# Reshaping a nanobody against a phosphopantetheine binding protein

The target is a small phosphopantetheine binding protein from Micrococcales, possibly one domain of a larger chain.

Target sequence: MNETAFKEALATFATEPAENLSMTDELDEIGIDSISVFELMIKLEDVVGEHATKIDDDMSTVQDLYDHVRKAAELHASA

Starting nanobody: DVQLQASGGGSVQAGGSLRLSCVASQNIEDLKYMGWYRQVPGSQRERVALIRRDIAGYAGSVEGRFTISRDNAKNSIYLQMNNLKPEDSAVYYCRAVSSGEYWGQGTQVTVSS

Modelled complex:
Amino acid sequence: MNETAFKEALATFATEPAENLSMTDELDEIGIDSISVFELMIKLEDVVGEHATKIDDDMSTVQDLYDHVRKAAELHASA
Amino acid sequence: DVQLQASGGGSVQAGGSLRLSCVASQNIEDLKYMGWYRQVPGSQRERVALIRRDIAGYAGSVEGRFTISRDNAKNSIYLQMNNLKPEDSAVYYCRAVSSGEYWGQGTQVTVSS
Repeated sequence: MNETAFKEALATFATEPAENLSMTDELDEIGIDSISVFELMIKLEDVVGEHATKIDDDMSTVQDLYDHVRKAAELHASA
Repeated sequence: DVQLQASGGGSVQAGGSLRLSCVASQNIEDLKYMGWYRQVPGSQRERVALIRRDIAGYAGSVEGRFTISRDNAKNSIYLQMNNLKPEDSAVYYCRAVSSGEYWGQGTQVTVSS
């Protein structure tokens, strides 16, 4: 999943449209909390798999979340 | 087409408990996920709790106080709400997602201080 597609998916949960999102944005400042991430991962399960629905407490930025999604997608594709 | 019937709302004093129920018109094992949302007049609906199979997720404001569960035999999900606070007052909605999304009628929860 590329950066553009990820931002579009994330924007449906955020307070900003995809074109206004930056990879350095803080998740909480754009309205993304842990339950939003939980739902996002469920919607992306065909790409990331079922076990990607939990987030780490140390995720703070859009980049951190994207890195998690990419890792999950790589593991899911190799399975 | 999924029909959802939510119930169990009411008025309680702060610190009290309520249990919400949502009955679906079809087998909930065929749904992608279900959850509870709430809305205060003039605000957007907010996520409260979601359940995907046996994995649950919660809003930070309710974690540790609310528990979502499901009973496949009764085609139902539940929300156990403990240690209720005035800020929990809202209309609570059940939602189910499959190829589309479906909403139940709201049930009012009012918590007085």

The site is largely helical, with greasy F13, I35, F38 and I42 among acidic E39, E45 and loop residue E50. Initially, the nanobody's Y33, Y37, R47 and R95 converge on target E39, while its CDR2 loop touches I35, F38, I42, E45 and E50.

All structures and outcomes here come from computation, not experiment. Numbering is sequential along each chain. Every swap is in the nanobody and is judged against the template, the best design so far.

## Trial 1: Y33V, I55->P, G57->A, Y58->R

Do these swaps make the nanobody stick better?

Result: No, predicted binding is far worse.

No reliable pose emerges. Valine lacks the hydroxyl that Y33 offers target E39, and proline may distort CDR2 where I55 meets target F38. Either could contribute.

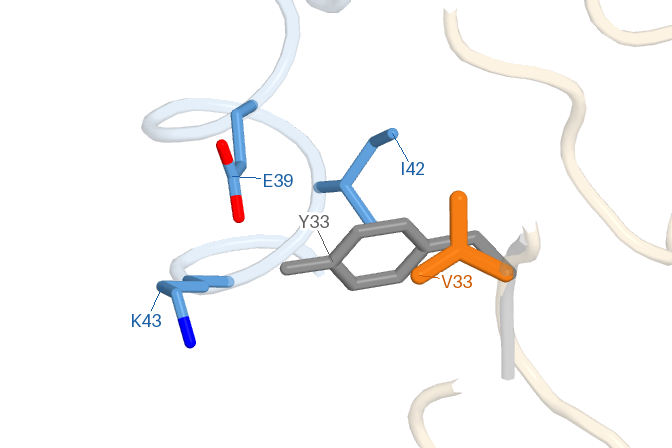
Y33->V, overlaid on the template's pose near target E39, I42 and K43, with the old side chain gray, the new orange and target residues blue. Here and below, any dashes link polar atoms that lie close in one sampled model; a bond that most other predictions lack is treated as absent in the text.

## Trial 2: I55->W, G57->L, Y58->W

Would you call this variant stronger or weaker?

Result: Much weaker, by prediction.

The model cannot place it confidently. In the template, I55 rests against target F38, while G57 and Y58 just graze target I35. Three bulkier side chains together may crowd this edge.

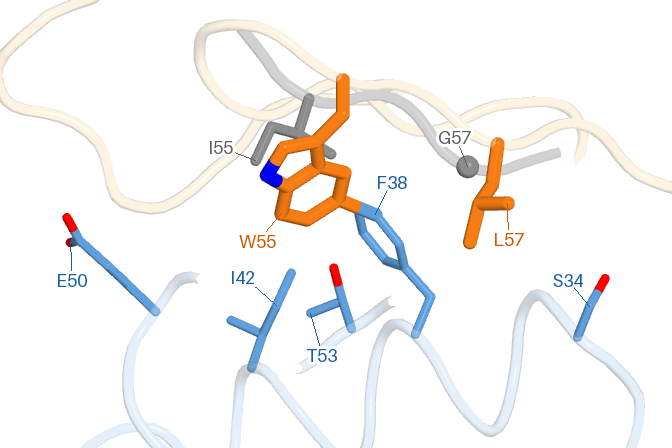
I55->W and G57->L near target S34, F38 and I42.

## Trial 3: Y33->D, R52->N, R53->Y, R95->Y

Would this count as affinity maturation?

Result: No, computed affinity erodes sharply.

The three arginines form the template's salt bridges to target E45, E50 and, alongside R47, E39. Removing them while putting an acid near E39 plausibly undoes the charge match, and the pose becomes uncertain.

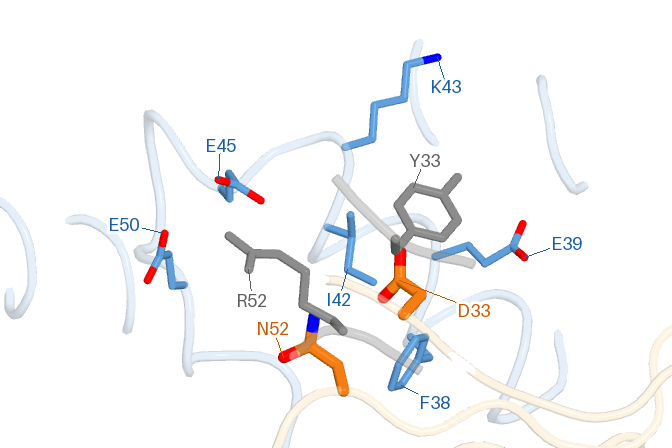
R52->N and Y33->D near target E39, E45 and E50.

## Trial 4: K32->S, Y33->F, A59->M

Does this variant bind more tightly than the template?

Result: No, it is predicted to bind less tightly.

F33 packs against target F38 and I42 but cannot hydrogen-bond to E39, and the nanobody's R95 loses its bridge there too. S32 gives up most of lysine's packing, and M59 only brushes the target. A new backbone hydrogen bond from Y58 to target I35 apparently cannot compensate.

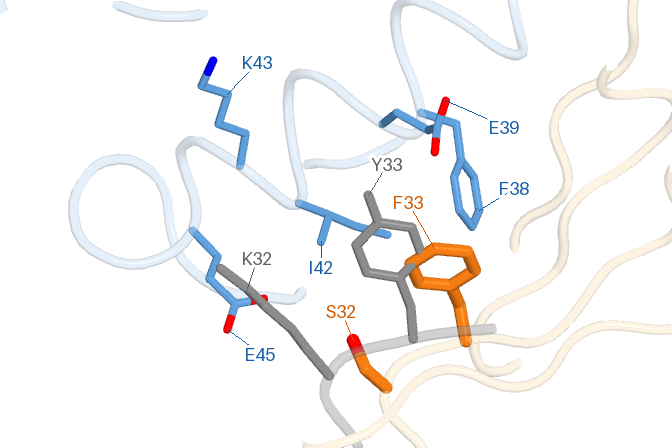
Y33->F and K32->S near target F38, E39 and I42.

## Trial 5: I55->E, A56->S, G100->E

Do these swaps help the nanobody stick?

Result: No, modelled binding stays roughly where it is.

E55 keeps the packing on target F38 and adds a hydrogen bond to target T53, suggesting this position tolerates an acid. S56 hardly meets the target, and E100 has no lasting contact. The template stays.

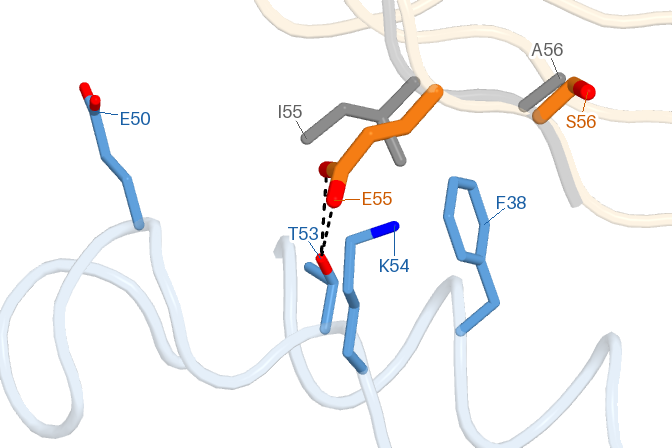
I55->E and A56->S near target F38, T53 and K54.

## Trial 6: L50->F, R52->H, R53->G, G57->L

Is the outcome a stronger or weaker binder?

Result: Far weaker, the model predicts.

No dependable pose remains. The template's L50 nestles against target I35, F38 and E39, where a rigid ring may fit poorly. Histidine and glycine also surrender the arginines' full positive charges beside target E45 and E50.

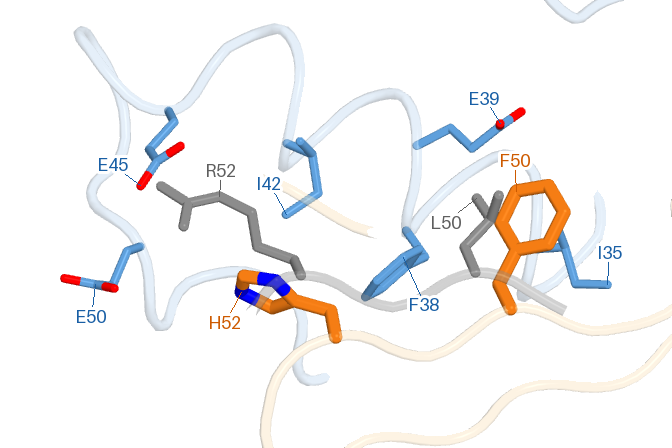
L50->F and R52->H near target I35, F38 and E45.

## Trial 7: L50->F, R52->W

Does this pair mature affinity?

Result: No, predicted affinity falls steeply.

Even with R53 and G57 intact, the pose is unresolved. The shared L50->F swap draws suspicion, but tryptophan also removes R52's salt bridges and adds bulk beside target I42.

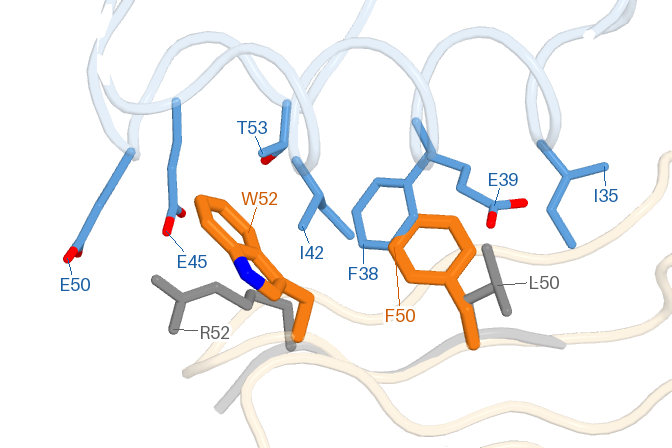
R52->W and L50->F, overlaid on the template's pose near target F38, I42 and E45.

## Trial 8: K32->H, Y33->E, L50->H, A56->V

Does this variant hold on more tightly than the template?

Result: No, far less tightly in the model.

There is no trustworthy pose to inspect. E33 would bring negative charge toward target E39, and H50 would put a polar ring where leucine covers target I35 and F38. Both seem poor matches.

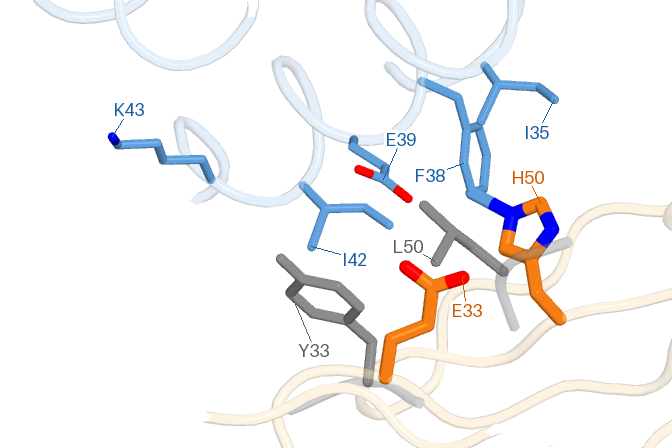
L50->H and Y33->E near target I35, F38 and E39.

## Trial 9: Y33->D, A56->V, G57->L, R95->P

Does this set improve sticking?

Result: No, expected binding is much worse.

Target E39 stands to lose two partners, Y33 and R95, and gain an acidic neighbour. That could explain the lack of a settled pose, though proline may also disturb the nanobody's fold.

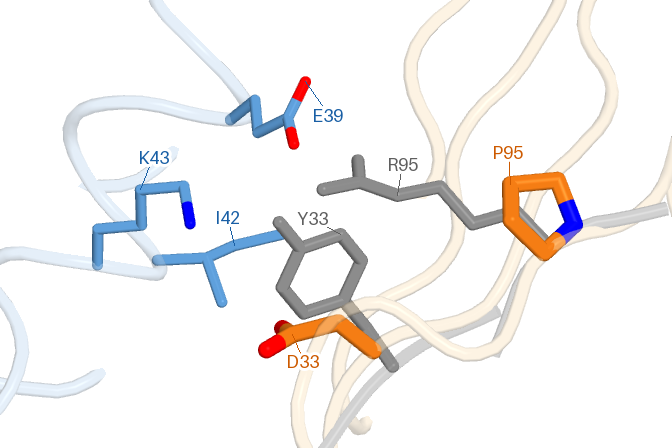
Y33->D and R95->P, overlaid on the template's pose near target E39, I42 and K43.

## Trial 10: Y33->R, G57->L, A59->I

Stronger or weaker with these swaps?

Result: Predicted to be much weaker.

Arginine could in principle pair with target E39, yet no convincing pose appears. Perhaps it cannot replace tyrosine's ring against target I42. G57->L, present in several variants that lose the pose, is another suspect.

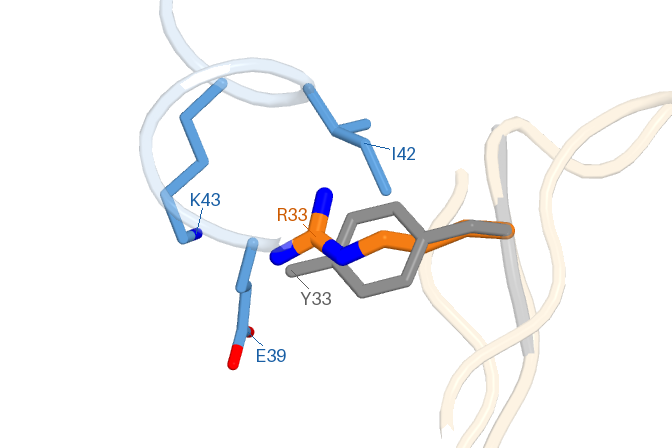
Y33->R, overlaid on the template's pose near target E39, I42 and K43.

## Trial 11: R52->Y, R53->K

Are these affinity-maturing changes?

Result: Yes, predicted affinity improves.

Y52 keeps the packing on target I42 and replaces two salt bridges with a hydrogen bond to target E45. K53 shifts its bridge from target E50 to E45, and K32 gains a hydrogen bond to the backbone of target I42. Tyrosine plausibly suits this boundary between greasy and acidic surface. Both swaps enter the template.

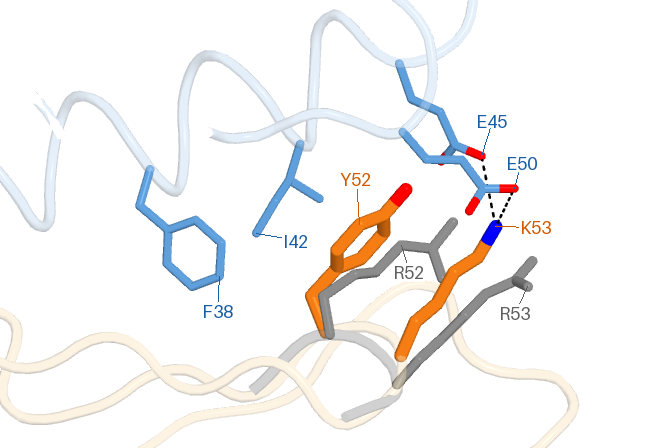
R52->Y and R53->K near target I42, E45 and E50.

## Trial 12: I55->D, A56->S, G57->K, G100->E

Does this variant bind more tightly than the new template?

Result: Yes, more tightly by prediction.

D55 stays against target F38 and forms a salt bridge with target K54. Where glycine scarcely reaches, K57 lays its long chain along target S34, I35 and F38. Y52 also picks up target F38, although K53 loses its bridge to target E45.

S56 and E100 still make little or no contact, so positions 55 and 57 are the likelier contributors. All four swaps carry forward.

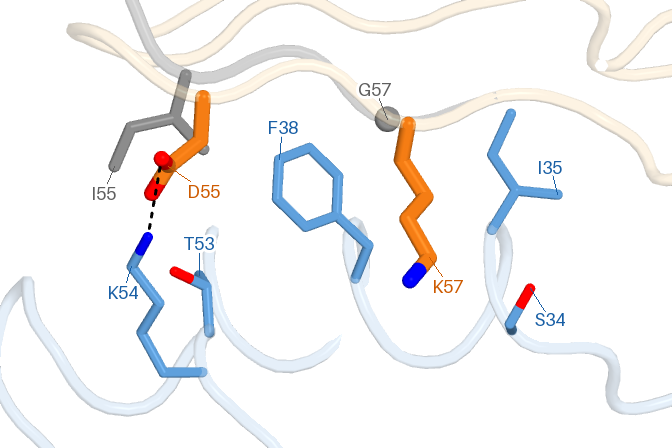
I55->D and G57->K near target S34, I35, F38 and K54.

## Trial 13: L31->F, S98->N, S99->D

Do these swaps make the nanobody stick better?

Result: Yes, computed binding improves.

None of these positions touches the target consistently, before or after, so their contacts do not explain the gain. All three join the template, in which K53 now bridges to target E50 and K32 to target E45.

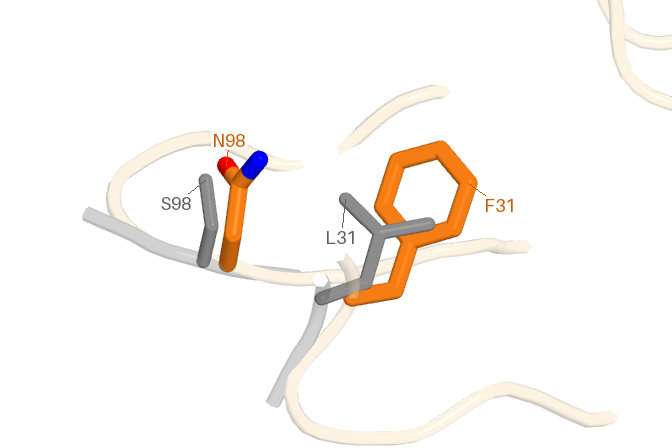
L31->F and S98->N, with no target residue close enough to draw.

## Trial 14: Y52->F, D55->N, K57->I

Would you expect a stronger or weaker binder?

Result: The prediction is far weaker.

All three positions keep their packing, but F52 cannot hydrogen-bond to target E45, and neutral N55 loses the bridge to target K54. Elsewhere, K53 lets go of target E50, and R47 of target F13. Packing alone appears insufficient here.

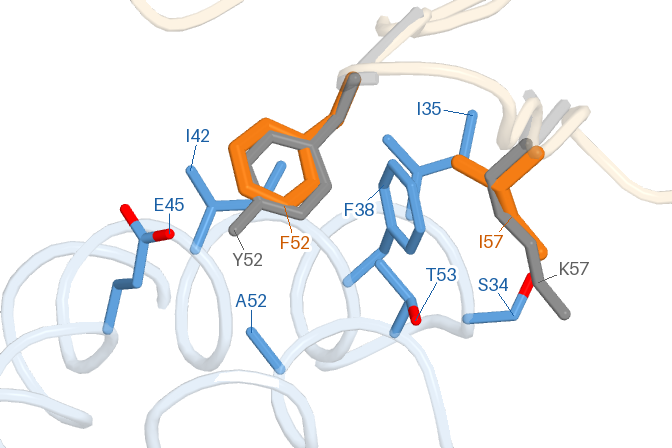
Y52->F and K57->I near target I35, F38 and E45.

## Trial 15: D30->S, M34->T

Does this pair count as affinity maturation?

Result: No, modelled affinity stays about flat.

Neither CDR1 position makes a persistent target contact with either side chain, which fits the lack of change. The swaps are not kept.

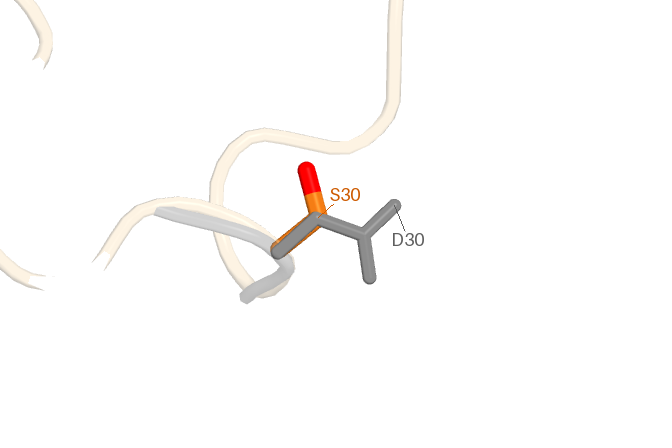
D30->S, with no target residue close enough to draw.

## Trial 16: Y52->R, K53->R, D55->E, N98->T

Does this variant bind more tightly than the template?

Result: No, it is predicted to bind far less tightly.

The arginines bridge to target E45 and E50, but position 52 loses its packing on target F38 and T53. E55 hydrogen-bonds to target T53 instead of pairing with K54, and T98 stays out of contact. K32 loses its packing on target I42 and its bridge to E45, while K57 leaves target S34. Charge pairs seemingly cannot make up for a looser fit.

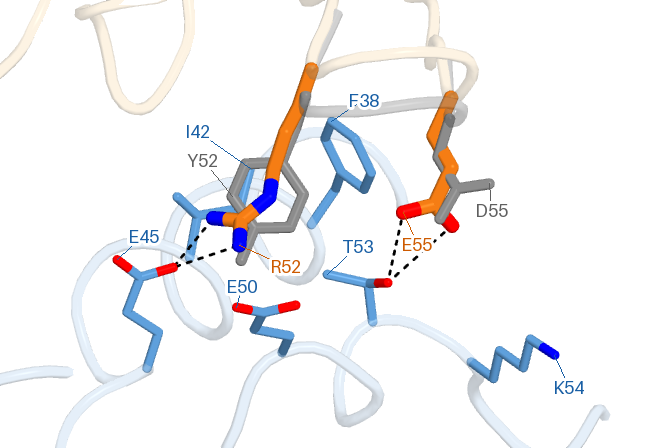
Y52->R and D55->E near target F38, E45, T53 and K54.

## What this target wants

The best design combines the swaps from trials 11, 12 and 13. It has a confidently modelled interface and is predicted to bind far better than the start.

Final nanobody: DVQLQASGGGSVQAGGSLRLSCVASQNIEDFKYMGWYRQVPGSQRERVALIYKDDSKYAGSVEGRFTISRDNAKNSIYLQMNNLKPEDSAVYYCRAVNDEEYWGQGTQVTVSS

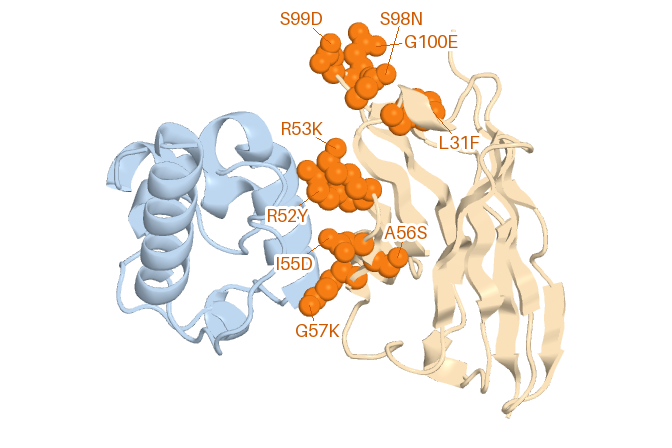
The final complex, with the target pale blue, the nanobody pale orange and changed side chains as orange spheres.

The predictions favor surrounding target E39 with the nanobody's Y33, Y37, R47 and R95, and keeping leucine at 50 against target I35 and F38. Around that core, they favor side chains that both pack and make polar contacts. Tyrosine at 52 covers target F38 and I42 while bonding to E45, and aspartate at 55 rests on target F38 while pairing with K54. Lysines at 32 and 53 meet target E45 and E50, and another at 57 lies along target S34, I35 and F38.

The predictions disfavor sets that replace Y33 or R95, put a ring at 50 or leucine at 57, or strip the hydroxyl and charges from 52, 55 and 57. Since every swap comes with others, these preferences are inferences from combinations.